The target is a cupin domain-containing protein: MSIARLYTGDDGQSHIEEMSADSHPELASLQSTTGIVFRTFEPGYFSDWHTAPRRQFVITLEGEVEIGLGDGTLHRFGPGHAMLAEDLSGKGHTTRAVGDKPRVTATVPLSG

The starting antibody Fv has these heavy and light chains: VH: QVQLVQSGAEVKKPGASVKVSCKASGYGSSIYEVNWMRQAPGQGLEWMGWIYAYKGKTTYADKFQGRVTFTLDTSISTAYMELSRLRSDDTAVYYCARVGGSDVGYALAYWGQGTLVTVSS VL: DVVMTQSPLSLPVTLGQPASISCRSSQSPFDGNGTVERHWYLQKPGQSPQLLIYLDSLRASGVPDRFSGSGSGTDFTLKISRVEAEDVGVYYCMQYAKGRYTFGQGTKLEIK

The site centres on the target's strands and connecting turn from Val37 to Ser47, bordered by loops bearing Asp48, Trp49, Arg54 and Lys91. Numbering is sequential along each chain. Antibody residues are marked heavy or light, and the residues they contact are the target's. All structures and outcomes here are computed, not measured. Each candidate is compared with the parent sequence, the best design so far.

Q: Heavy Ser102, in CDR-H3, touches Thr95 and makes backbone hydrogen bonds to Arg39 and Ser47. Would the serine 102 to glutamate candidate bind the target better or worse than the parent sequence?

A: Better, by prediction, and the change is kept. Glutamate adds contact with Phe41, hydrogen bonds to Tyr45 and Thr95, and a salt bridge with Arg103. The longer side chain probably reaches more of the target.

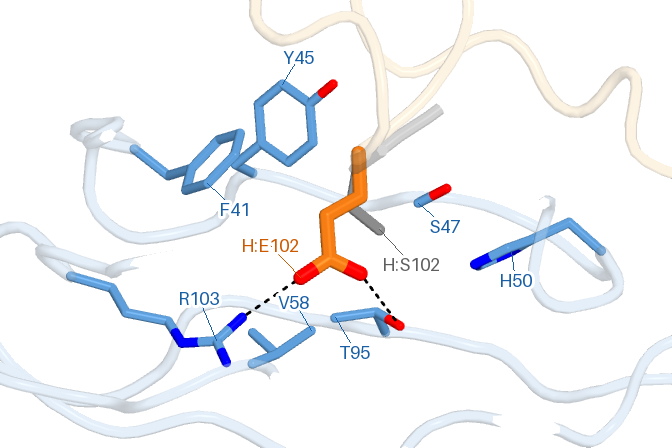
Heavy serine 102 (gray) to glutamate (orange), with target Phe41, Thr95 and Arg103 in blue. In every panel, a dashed line is a polar contact in that particular model; a bond that most other predictions lack is treated as absent in the text.

Q: Heavy Tyr52, in CDR-H2, lies against Pro43 and Tyr45, hydrogen-bonding to their backbones and that of Glu42. Is tyrosine 52 to arginine predicted to strengthen binding?

A: No, predicted binding is far weaker. Arginine makes only a salt bridge with Glu42, and heavy Ser30 loses Asp48. In this setting, the charge pair seems a poor trade.

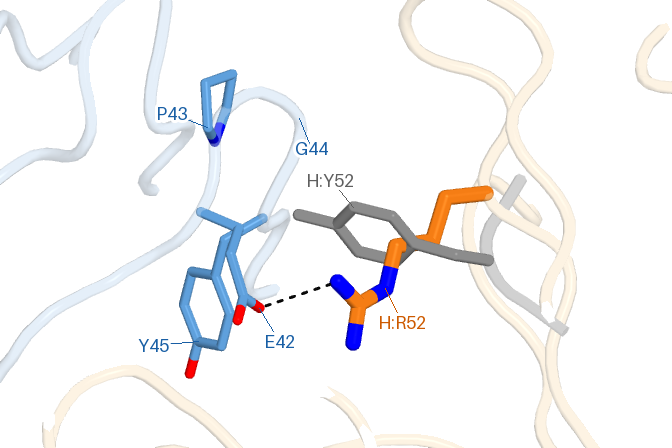
Heavy tyrosine 52 to arginine, beside Glu42, Pro43 and Tyr45.

Q: Heavy Tyr54, also in CDR-H2, rests on Pro43 and Gly44. Does tyrosine 54 to arginine raise binding?

A: It doesn't; predicted binding drops sharply. The complex cannot be modelled reliably, so new contacts are unknown. A flat ring may suit this turn better than a flexible, charged chain.

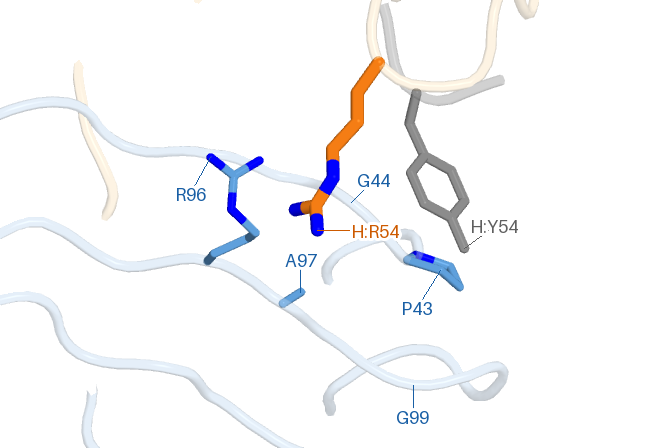
Heavy tyrosine 54 to arginine, overlaid on the parent's pose near Pro43 and Gly44.

Q: Heavy Tyr106, in CDR-H3, contacts Phe41 and Tyr45 and hydrogen-bonds to the Glu42 backbone. Would the tyrosine 106 to phenylalanine candidate bind better or worse?

A: Far worse, the prediction says, with no dependable placement on the target. Only the hydroxyl is removed, suggesting that its hydrogen bond matters.

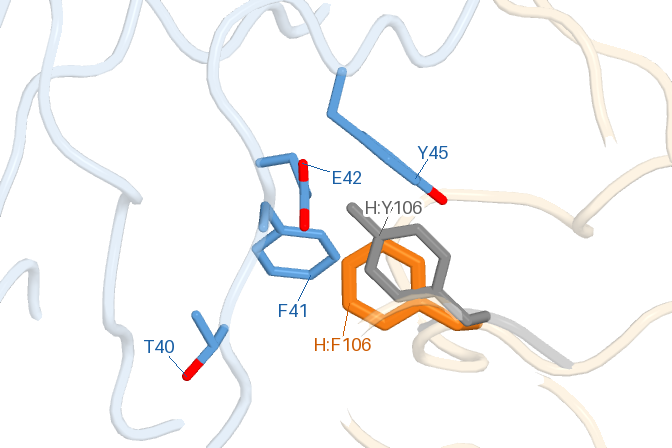
Heavy tyrosine 106 to phenylalanine, overlaid on the parent's pose near Phe41, Glu42 and Tyr45.

Q: Heavy Val99, in CDR-H3, touches Tyr45. Is the valine 99 to glutamate candidate predicted to bind more strongly?

A: No, it is expected to bind much more weakly. Glutamate touches and hydrogen-bonds to Tyr45, but heavy Gly101 loses its bond there, and heavy Tyr52 those to Glu42 and Pro43. Burying a charge here is probably costly.

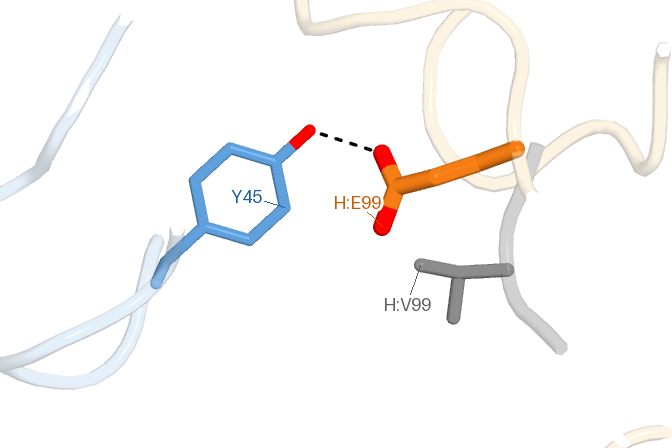
Heavy valine 99 to glutamate, beside Tyr45.

Q: Heavy Tyr27, in CDR-H1, leans on Trp49 and hydrogen-bonds to the Lys91 backbone. Does tyrosine 27 to glutamate raise binding?

A: It doesn't; computed binding falls steeply, and the antibody's position is uncertain. Glutamate presumably cannot replace a ring against tryptophan, even with a lysine nearby.

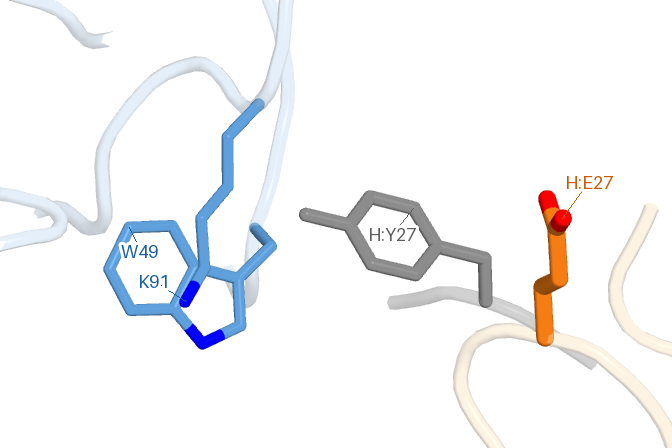
Heavy tyrosine 27 to glutamate, overlaid on the parent's pose near Trp49 and Lys91.

Q: Light Gly34, in CDR-L1, has no lasting target contact. Would the glycine 34 to phenylalanine candidate bind better or worse?

A: Better, as modelled, and the change joins the parent sequence. Phenylalanine covers Phe38 and Arg39, and its backbone pairs with that of Thr40, which light Asn33 and light Thr35 also engage. The gain plausibly comes from fitting the loop along this strand.

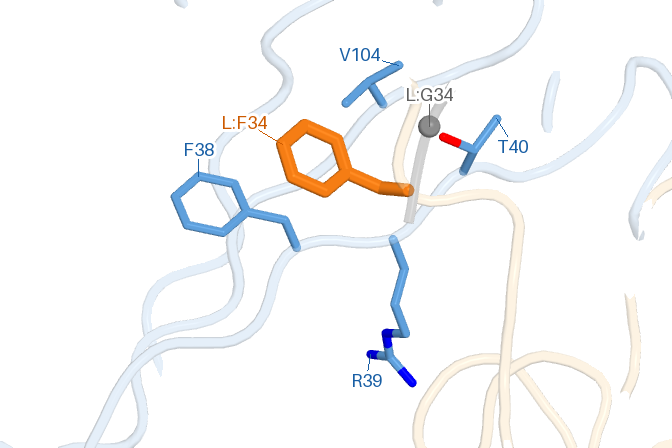
Light glycine 34 to phenylalanine, beside Phe38, Arg39 and Thr40.

Q: Heavy Gly100, in CDR-H3, makes no consistent contact. Is glycine 100 to leucine predicted to strengthen binding?

A: No, modelled binding is weaker. Leucine reaches Asp48 and its loop gains hydrogen bonds, but heavy Ser30 loses contacts with Asp48 and heavy Tyr27 its bond to Lys91. The added bulk may crowd CDR-H1.

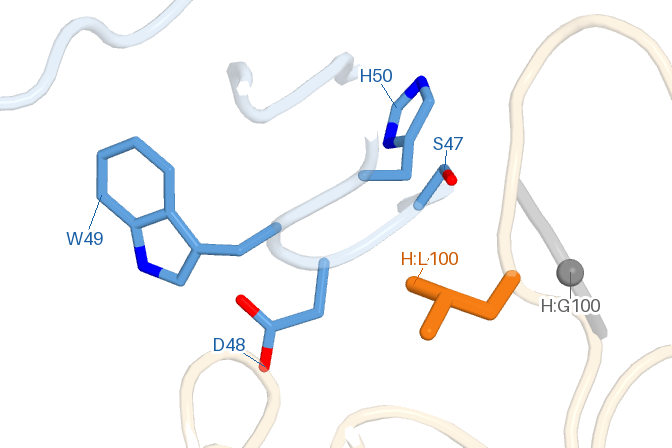
Heavy glycine 100 to leucine near Asp48 and Trp49, with the parent overlaid on the new pose.

Q: With light Phe34 present, heavy Tyr106 still meets Phe41, Glu42 and Tyr45. Does tyrosine 106 to phenylalanine raise binding in this background?

A: It doesn't; it greatly lowers predicted binding, again without a trustworthy structure. The added light-chain contacts apparently cannot make up for the hydroxyl.

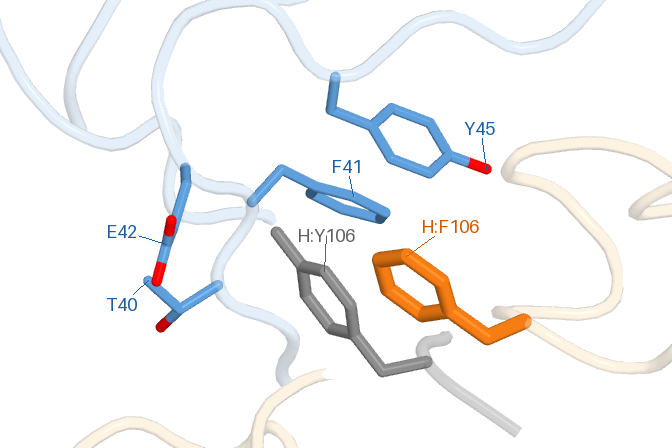
Heavy tyrosine 106 to phenylalanine, beside Phe41, Glu42 and Tyr45.

Q: Heavy Tyr52 contacts Pro43, Gly44 and Tyr45, while light Tyr96, in CDR-L3, has no regular target partner. Would a candidate with heavy tyrosine 52 to arginine plus light tyrosine 96 to lysine bind better or worse?

A: Better, by prediction, and both changes are kept. The arginine only grazes Glu42, and the lysine makes no stable contact. Heavy Tyr32 now settles against Gly44 and Tyr45, and heavy Asp103 forms a salt bridge with Arg39. The benefit may be indirect, and neither change can be credited alone. The contacts leave unclear why the arginine is now tolerated.

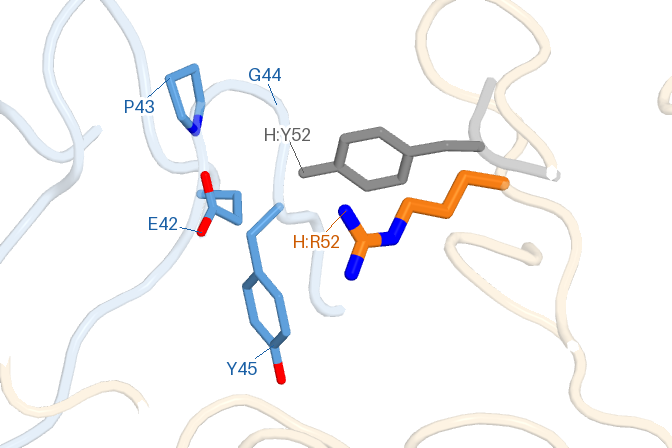
Heavy tyrosine 52 to arginine, beside Glu42, Gly44 and Tyr45.

Q: Heavy Glu102 bonds to Arg39, Ser47 and Thr95 and pairs with Arg103. Is the glutamate 102 to arginine candidate predicted to bind more strongly?

A: No, its predicted binding is far weaker, and no reliable arrangement emerges. Repulsion from Arg103 is a likely cause.

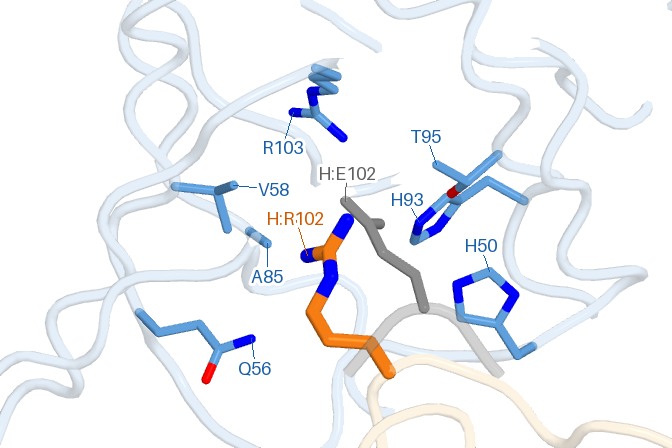
Heavy glutamate 102 to arginine, near His50, Thr95 and Arg103.

Q: Heavy Tyr106 sits against Phe41 and Tyr45 while bonding to Glu42. Does tyrosine 106 to asparagine raise binding?

A: It doesn't; modelled binding is much lower. Asparagine keeps only the Tyr45 contact and is probably too short to reach the others.

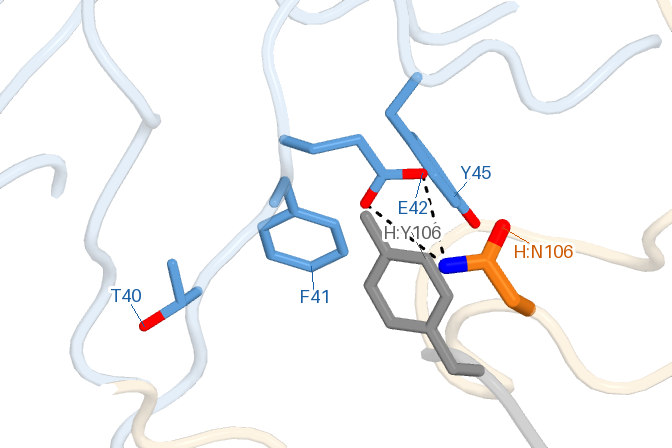
Heavy tyrosine 106 to asparagine, beside Phe41, Glu42 and Tyr45.

Q: Heavy Glu102 offers its charged tip to Thr95 and Arg103. Would the glutamate 102 to glutamine candidate bind better or worse?

A: Neither; predicted binding is about the same, and the parent sequence stays. Glutamine trades the old contacts for a hydrogen bond to Thr51, which suggests the salt bridge is dispensable.

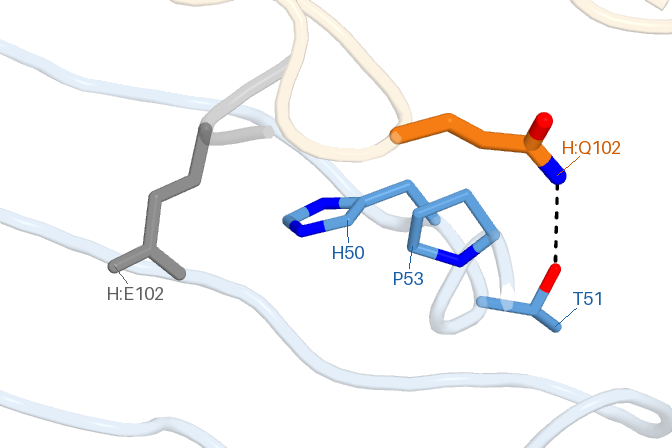
Heavy glutamate 102 to glutamine near His50 and Thr51, with the parent overlaid on the new pose.

Q: The backbone of heavy Glu102 bonds to Arg39 and Ser47. Is glutamate 102 to proline predicted to strengthen binding?

A: No, computed binding is much weaker. Proline touches His50 and Pro53 instead, while heavy Asp103 loses Arg39 and Pro53. Glutamine gives up the same backbone bonds harmlessly, so proline's rigidity may hurt by displacing its neighbour.

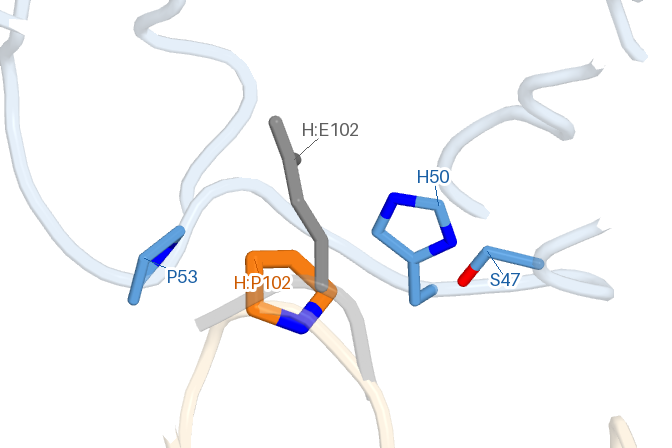
Heavy glutamate 102 to proline near His50 and Pro53, with the parent overlaid on the new pose.

Q: Heavy Tyr106 spans Phe41, Glu42 and Tyr45. Does tyrosine 106 to serine raise binding?

A: It doesn't; expected binding is far lower. Serine holds no lasting contact, and heavy Gly105 loses its bond to Tyr45. A hydroxyl seems useful here only with a ring to position it.

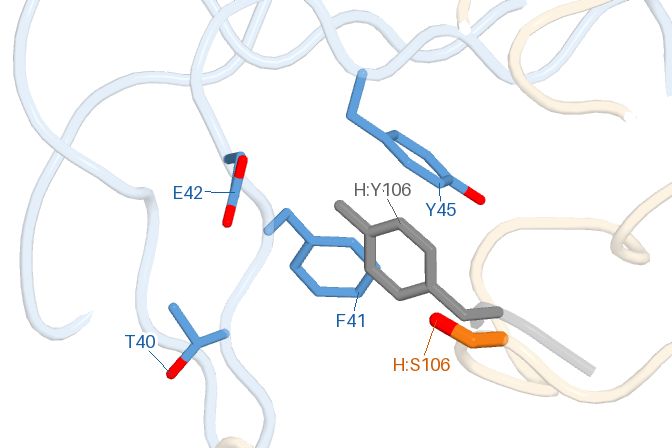
Heavy tyrosine 106 to serine, beside Phe41, Glu42 and Tyr45.

Q: Heavy Glu102 reaches Thr95 and Arg103 with its side chain. Would the glutamate 102 to phenylalanine candidate bind better or worse?

A: Neither; computed binding is comparable, so glutamate remains. Phenylalanine retains the backbone bonds to Arg39 and Ser47 and nestles against Phe41 and Val58. Hydrophobic contact may offset the lost polar bonds.

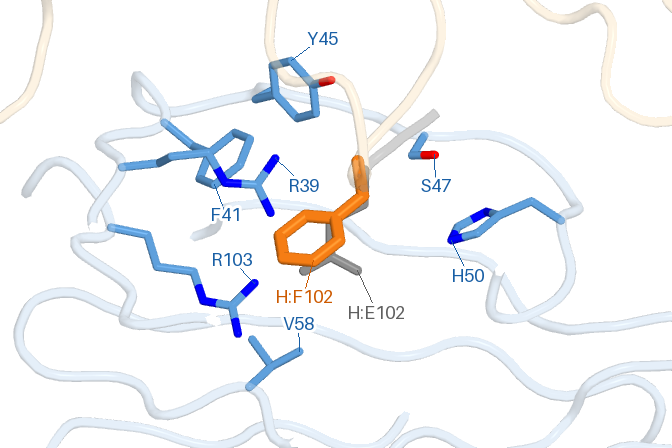
Heavy glutamate 102 to phenylalanine, near Phe41, Val58 and Arg103.

Q: Heavy Ser30, in CDR-H1, hydrogen-bonds to Asp48 through both backbone and side chain. Is the serine 30 to tyrosine candidate predicted to bind more strongly?

A: No, it appears comparable, and serine stays. Tyrosine gains contact with Phe46 but loses the side-chain bond to Asp48, perhaps an even exchange.

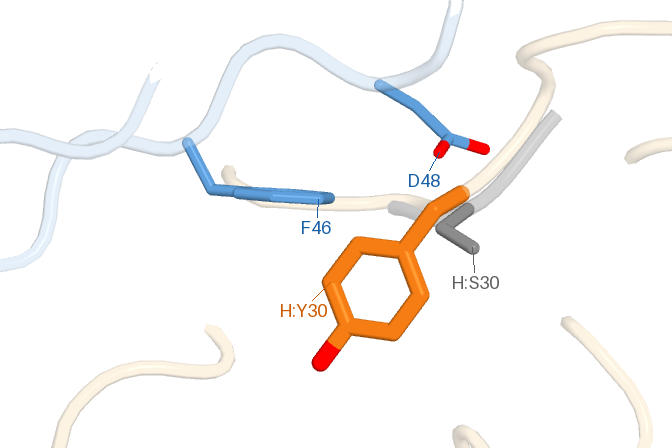
Heavy serine 30 to tyrosine, beside Phe46 and Asp48.

The best design combines heavy serine 102 to glutamate, heavy tyrosine 52 to arginine, light glycine 34 to phenylalanine and light tyrosine 96 to lysine. Its interface is confidently modelled, and it is predicted to bind far better than the start.

Its heavy and light chains are: VH: QVQLVQSGAEVKKPGASVKVSCKASGYGSSIYEVNWMRQAPGQGLEWMGWIRAYKGKTTYADKFQGRVTFTLDTSISTAYMELSRLRSDDTAVYYCARVGGEDVGYALAYWGQGTLVTVSS VL: DVVMTQSPLSLPVTLGQPASISCRSSQSPFDGNFTVERHWYLQKPGQSPQLLIYLDSLRASGVPDRFSGSGSGTDFTLKISRVEAEDVGVYYCMQKAKGRYTFGQGTKLEIK

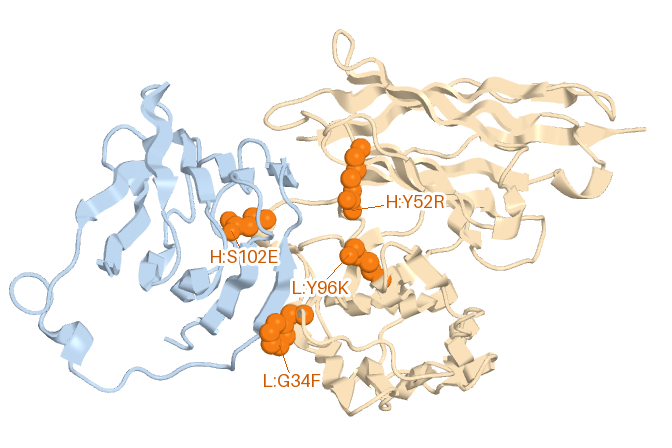
The final complex, with the target pale blue, the antibody pale orange and the changed side chains as orange spheres.

Against this target, the predictions favor aromatic side chains along the site: heavy Tyr27 on Trp49, heavy Tyr54 on Pro43 and Gly44, light Phe34 on Phe38 and Arg39, and heavy Tyr106, which seems to need both its ring at Phe41 and Tyr45 and its hydroxyl at Glu42. At heavy 102, glutamate improves on serine, and glutamine or phenylalanine does about as well. Beside it, heavy Asp103 pairs with Arg39 and Arg54, though no substitute is tested.

The predictions argue against arginine or proline at heavy 102, glutamate at heavy 27 or 99, arginine at heavy 54 and leucine at heavy 100. Arginine at heavy 52 depends on context, faring well only in the design that also carries light Phe34 and light Lys96.